The target is an HTH cro/C1-type domain-containing protein from Pseudomonadota.

Target sequence: MDMRKLVGENFKRIRLSKGLTQEEFSALSGFSQQYISGLEGGRRNPTVVTLYELATALGISHLDLLRPTAGRGR

Starting antibody Fv, with heavy (HC) and light (LC) chains each numbered sequentially: VH: QVQLVQSGAEVKKPGASVKVSCKASGYTFTDGYMHWVRQAPGQGLEWMGRILVGLGDTKYAPRLQDRVTMTRDTSTSTVYMELSSLRSEDTAVYYCARDELGSRIIYWGQGTTVTVSS VL: DVVMTQSPLSLPVTLGQPASISCKSSQSLQATDGTNLVHWFQQRPGQSPRRLIYKGSNLASGVPDRFSGSGSGTDFTLKISRVEAEDVGVYYCMQGIQLPFTFGQGTRLEIK

Predicted structure:
């Protein structure tokens, strides 16, 4: 299991479900658009604190960013 | 029934500070962002900054960042905006406004008039 | 800072006629997915602003469909197909692509 890929896919799915562009999230949260793009592509390895900050800025629990894709991968 | 209720009008002298409150109800207070926007008499809107309510993290307009402080009290569901070293050009109506993410400012407080005169 | 320039600044309109307000930005407001991060607000006399249009063309809840938004990149337009008396007020565009968020100067719509 690649945890960076899991987090990136969860972040992208949830961001899109809220109708947010990467640019909108970047402006509100202060994370750069390049950072968010890399995160979603599985190229960033956030610290535990950064994961919490990302989730809070997105309006979710950090547990939602760590949630496996069980049931979706059937 | 989201409500944002702001504190009453203020009259201040130049050099003083003002602290405006914005009490939120009808939603989970710690979800999302609260913005502050001001409007000088007969003028347009100026974004002052925002607070990520759940973390207390703030971003301010560069023109104001040395004088503005935004805070919140989760126990009273209230955000605050404090502007220091007041000048006559700070005379304005100050609004709090709730963002439901995505630059989607939806709900505005009733406004607080701050008058700075010598 | 992104500069938002509205025209006209004063717009007298006959009831039942169309109205059009232009908003130009000093840089592109288009996100990489094609979304235009421009929003429109209405402020009726003596009231707080309210959202009309978000992300260029999306009508906010409770806003009549005689309002529409269009444009892309740096040029955006708010249209009212048939002006009604309740439409009197000041209209603002706002960019949401980068901080600080910035507004146009406002367009005051009046019934002549």

All structures and binding outcomes here are computed predictions, with no experimental measurements behind them.

## Round 1

Q: What does HC L55Y + LC I97P + LC F101I do to the starting design?

A: It is predicted to weaken binding greatly, so the starting design remains the baseline. Originally, HC L55 rests against target Y52, E53 and T56, LC I97 against target E23, and LC F101 against target A27 and L28. The variant cannot be placed reliably, leaving disrupted packing as only a possible cause.

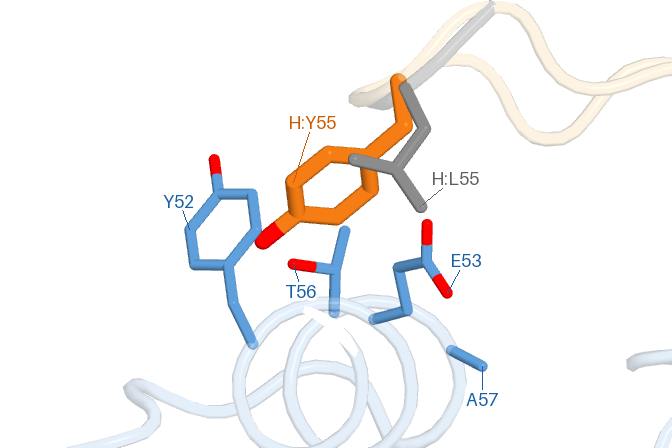
HC L55Y overlaid on the earlier pose, with the old side chain gray, the new one orange and target Y52, E53, T56 and A57 blue. Throughout, dashed lines are the polar contacts of just the one model drawn; the discussion ignores those that don't recur across predictions.

## Round 2

Q: How does HC L55S + LC L37H fare?

A: Predicted affinity decreases, and the baseline stands. LC H37 keeps the contact with target E24 and adds a hydrogen bond to T21, while HC L52 gains target T56. However, HC S55 only grazes target T56, and losing leucine's broader nonpolar contact may outweigh those gains.

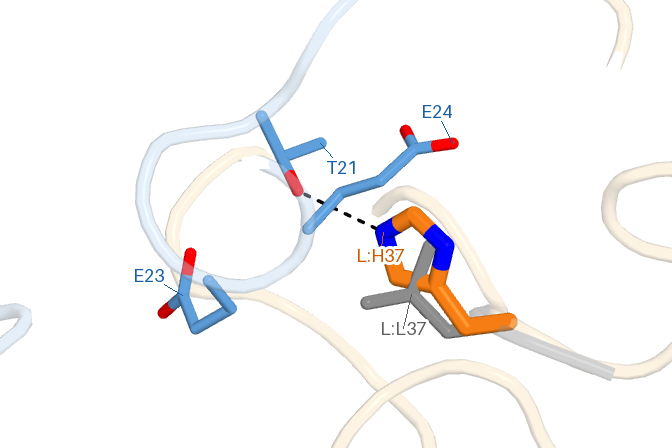
LC L37H beside target T21, E23 and E24.

## Round 3

Q: What follows from LC A31V + LC Q98I?

A: The pair comes out behind in the prediction and is dropped. LC V31 meets target T21 and E23 just as alanine does, so its bulk finds no new partner. LC I98 loses glutamine's faint contact with target A27, and neighboring LC L99 stops packing there too.

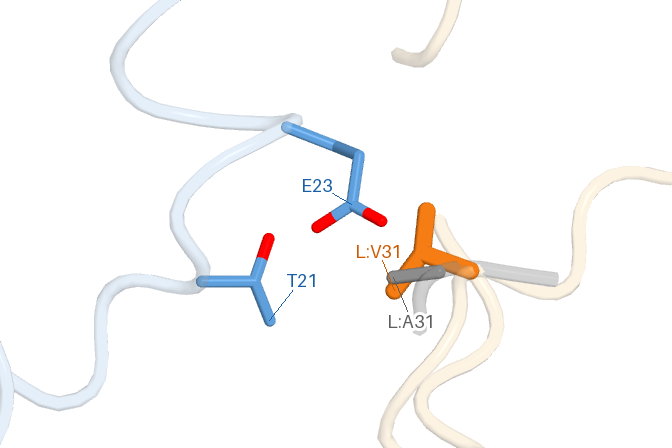
LC A31V beside target T21 and E23.

## Round 4

Q: What about HC G54T + LC F101W?

A: It is predicted to be tolerated, with about the same affinity, and is not adopted. LC W101 keeps target L28 but loses A27. HC T54 gives up a slight touch on target T56, and HC L101 loses target L20. Another aromatic ring thus appears acceptable at LC 101.

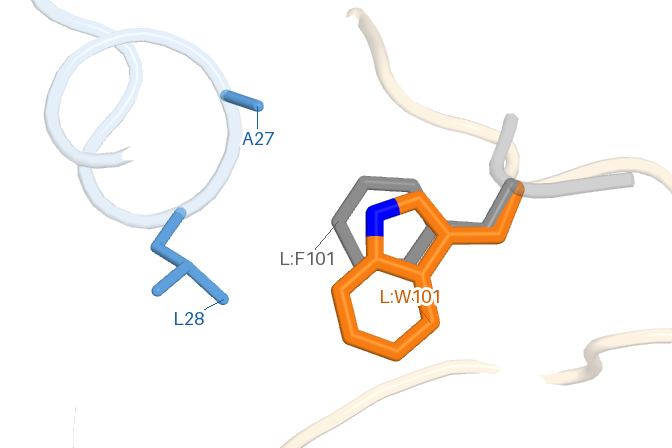
LC F101W with target A27 and L28.

## Round 5

Q: What is the effect of HC D31L + HC G54Q?

A: The pair is expected to enhance affinity and joins the baseline. HC L31 lies against target G59, whereas aspartate has no lasting partner. HC Q54 hydrogen-bonds to target Y52 and leans on T56, which glycine only brushes, and HC L52 also gains target T56. Glutamine plausibly offers reach that threonine lacks, though either mutation could supply the benefit.

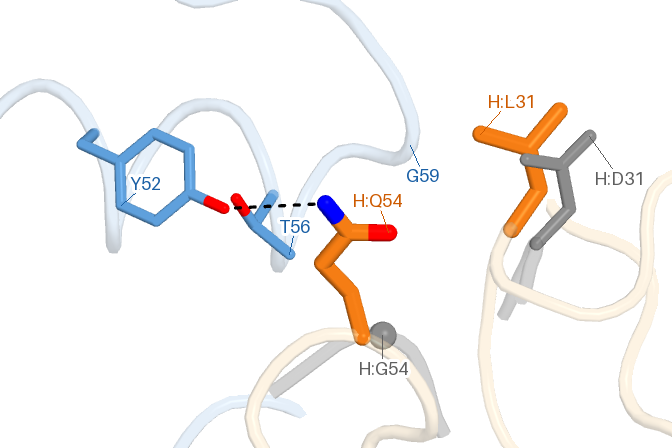
HC G54Q and HC D31L with target Y52, T56 and G59.

## Round 6

Q: How does HC R50W + LC T32R compare with this baseline?

A: Predicted affinity decreases sharply, and neither mutation stays. In the baseline, HC R50 hydrogen-bonds to the backbone of target L28, and LC T32 bonds to target E23 through both backbone and side chain. The replacements may spoil that geometry, but no dependable model shows how.

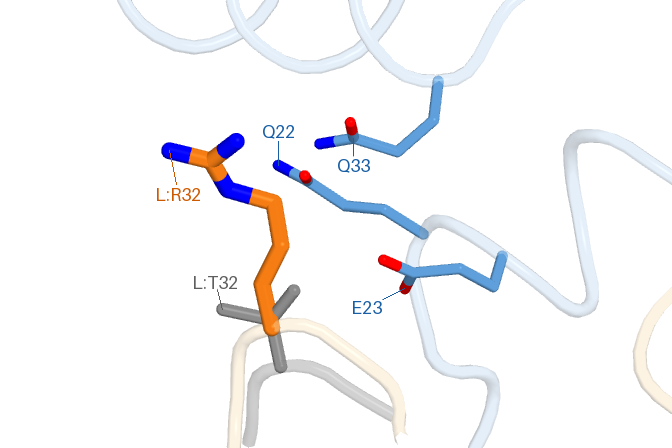
LC T32R near target Q22, E23 and Q33.

## Round 7

Q: What happens with HC Y33Q + HC L101M + LC Q98I?

A: The set is predicted to be highly damaging and is discarded. HC Q33 retains target L28 but loses tyrosine's packing and backbone hydrogen bond at target A57. HC M101 trades target L58 for K18 and L20, and LC I98 again has no steady partner. Contacts also lapse between HC L52 and target T56, LC T32 and target E23, and LC F101 and target L28, suggesting widespread loosening.

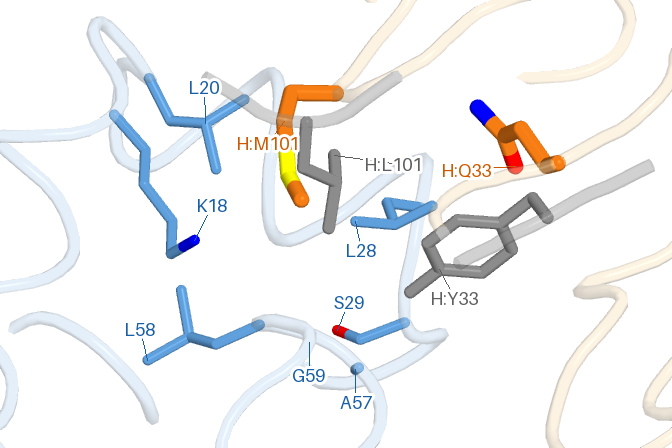
HC L101M and HC Y33Q among target K18, L20, L28, A57 and L58.

## Round 8

Q: Where does HC K59Y + HC L101V lead?

A: It comes out far behind in the prediction, leaving the baseline unchanged. HC Y59 loses lysine's marginal contact with target G30, while HC V101 meets target L58 as leucine does. These small differences do not explain so large a drop.

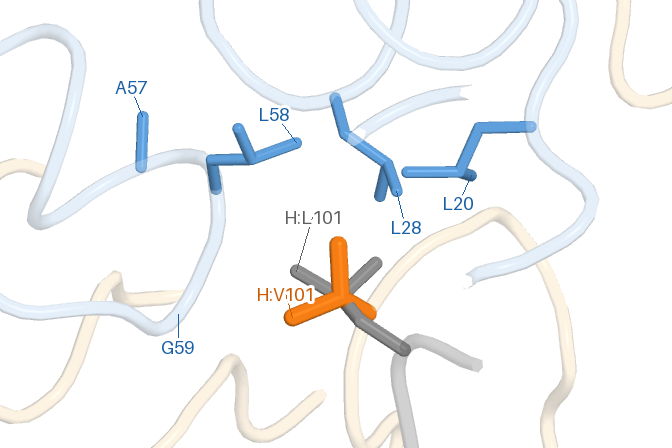
HC L101V among target L20, L28, A57 and L58.

## Round 9

Q: What does LC D33T + LC T35S + LC K55Y do?

A: It is expected to reduce affinity greatly and is set aside. Baseline LC K55 forms a salt bridge with target E24 and a hydrogen bond to the G19 backbone. LC T35 rests on target T21, which LC D33 skims. Tyrosine cannot supply that salt bridge, a plausible cost, although the variant's placement is uncertain.

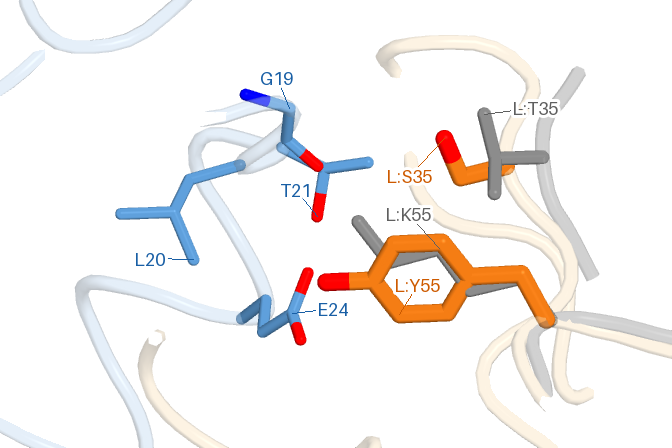
LC K55Y and LC T35S overlaid on the earlier pose, near target G19, L20, T21 and E24.

## Round 10

Q: How does HC S103R + HC I105G turn out?

A: Predicted affinity increases, and both mutations enter the baseline. Neither original residue has a steady target contact. Afterward, HC R103 only brushes target K18 and HC G105 still has no partner, so the contacts leave the gain unexplained.

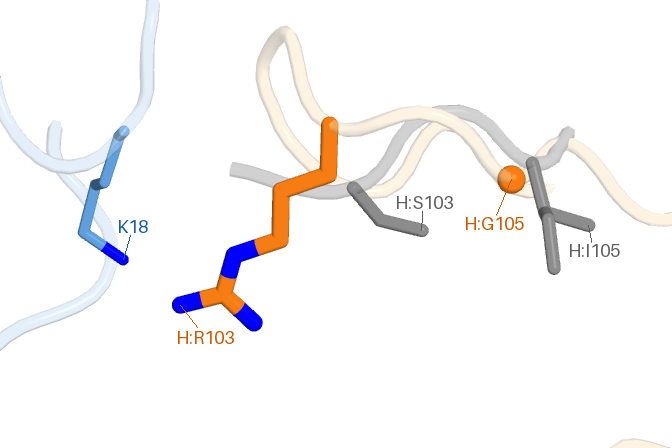
HC S103R and HC I105G with target K18.

## Round 11

Q: What comes of HC G102K + LC L37K?

A: The pair is predicted to weaken binding severely and is rejected. Baseline HC G102 skims target K18, G19 and L20, and LC L37 lies against target E24. Lysine at HC 102 might crowd the site or repel target K18, but there is no trustworthy pose to confirm this.

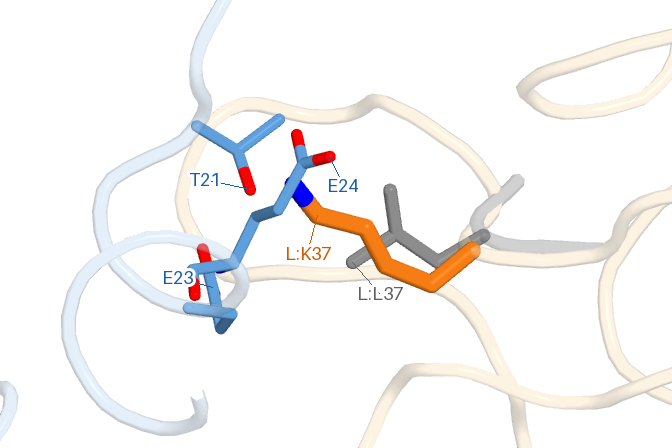
LC L37K overlaid on the earlier pose, beside target T21, E23 and E24.

## Round 12

Q: And HC G102E + LC G96S + LC L99Y?

A: Predicted affinity decreases steeply, so the baseline holds. HC E102 retains only a light touch on target K18. LC S96 still grazes target A27 but no longer E24, and LC Y99 has less contact with target A27 than leucine does. With both charges at HC 102 appearing in losing sets, glycine's size or flexibility may matter.

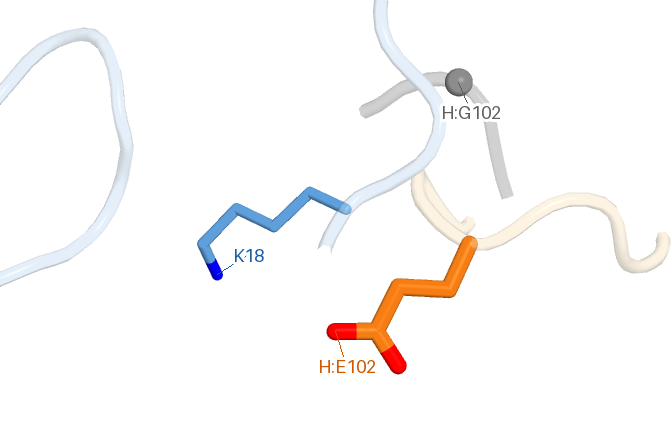
HC G102E near target K18, with the old binder overlaid on the new pose.

## Round 13

Q: What is the result of HC R50T + LC L99Y?

A: It is predicted to be very damaging and is not kept. HC T50, probably too short, loses the hydrogen bond to the target L28 backbone. LC Y99 again only skims target A27, and HC Y33 lets go of target A57. New contacts from HC K59 to the target A27 backbone and HC R103 to target K18 apparently cannot compensate.

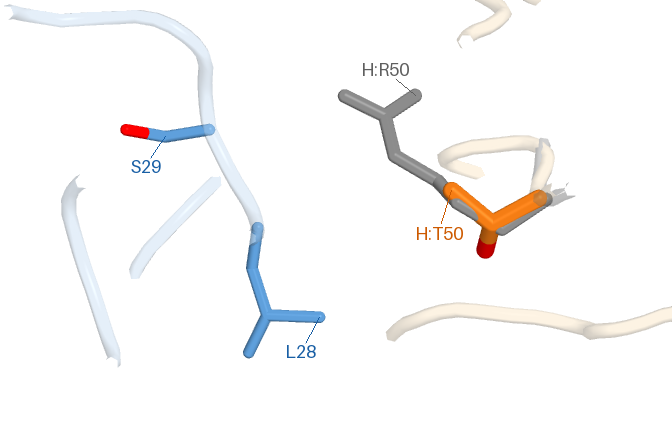
HC R50T beside target L28 and S29.

## Round 14

Q: How does HC G56A + HC E100D + LC L99A fare?

A: It comes out ahead in the prediction, and all three mutations join the baseline. Neither HC position has a steady target contact before or after. LC A99 reduces leucine's packing on target A27 to a light touch, while HC R50 gains a hydrogen bond to the target S29 backbone. The smaller alanine may let neighbors settle, but its contribution is not isolated.

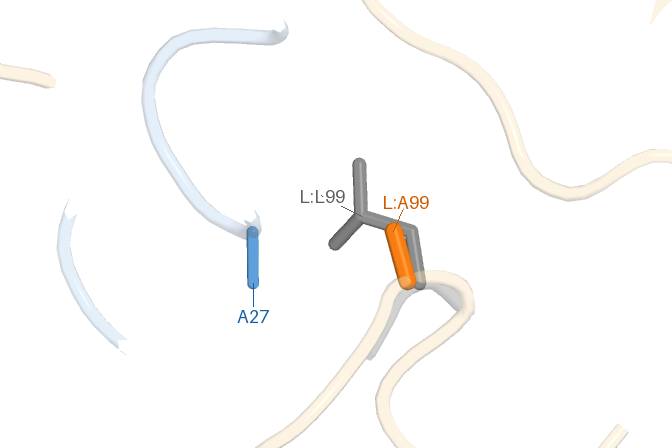
LC L99A beside target A27.

## Round 15

Q: What happens with HC L55M + LC A31L?

A: The pair is expected to reduce affinity sharply and is dropped. Baseline HC L55 fits against target Y52, E53 and T56, and LC A31 against target T21 and E23. Longer side chains may fit these spots poorly, though the variant's pose is too uncertain to tell.

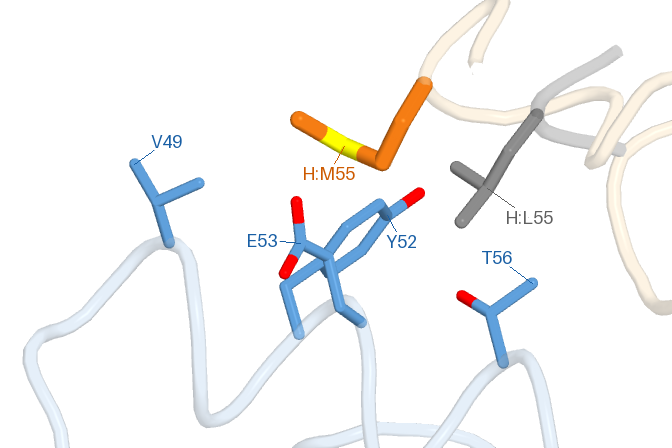
HC L55M near target V49, Y52, E53 and T56.

## What the target favors

The best design is the baseline from round 14, predicted to bind far more strongly than the start. It carries HC D31L + HC G54Q + HC G56A + HC E100D + HC S103R + HC I105G + LC L99A.

Final sequence: VH: QVQLVQSGAEVKKPGASVKVSCKASGYTFTLGYMHWVRQAPGQGLEWMGRILVQLADTKYAPRLQDRVTMTRDTSTSTVYMELSSLRSEDTAVYYCARDDLGRRGIYWGQGTTVTVSS VL: DVVMTQSPLSLPVTLGQPASISCKSSQSLQATDGTNLVHWFQQRPGQSPRRLIYKGSNLASGVPDRFSGSGSGTDFTLKISRVEAEDVGVYYCMQGIQAPFTFGQGTRLEIK

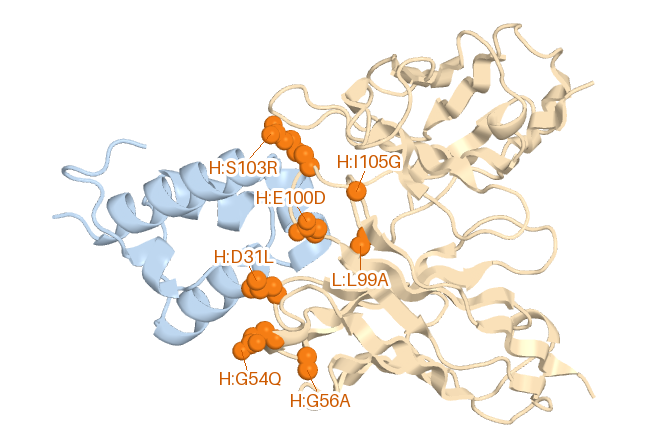
The final complex, with the target pale blue, the binder pale orange and side chains that differ from the start as orange spheres.

The predictions favor nonpolar packing against the target's helices. Aromatic HC Y33 and LC F101 meet target L28, while leucines at HC 52, 55 and 101 cover target Y52, E53 and T56 to L58. HC L31 extends that coverage to target G59.

They also favor polar side chains of suitable reach: HC R50 for the target L28 and S29 backbone, HC Y33 for the target A57 backbone, HC Q54 for target Y52, LC T32 for target E23 and Q33, and positively charged LC K55 for target E24.

Small residues appear preferable at LC 31, LC 99 and HC 102. The predictions discourage enlarging these, replacing HC L55 or HC L101, putting histidine or lysine in place of LC L37, or giving up the polar anchors. Because every round combines mutations, each single-position preference remains an inference.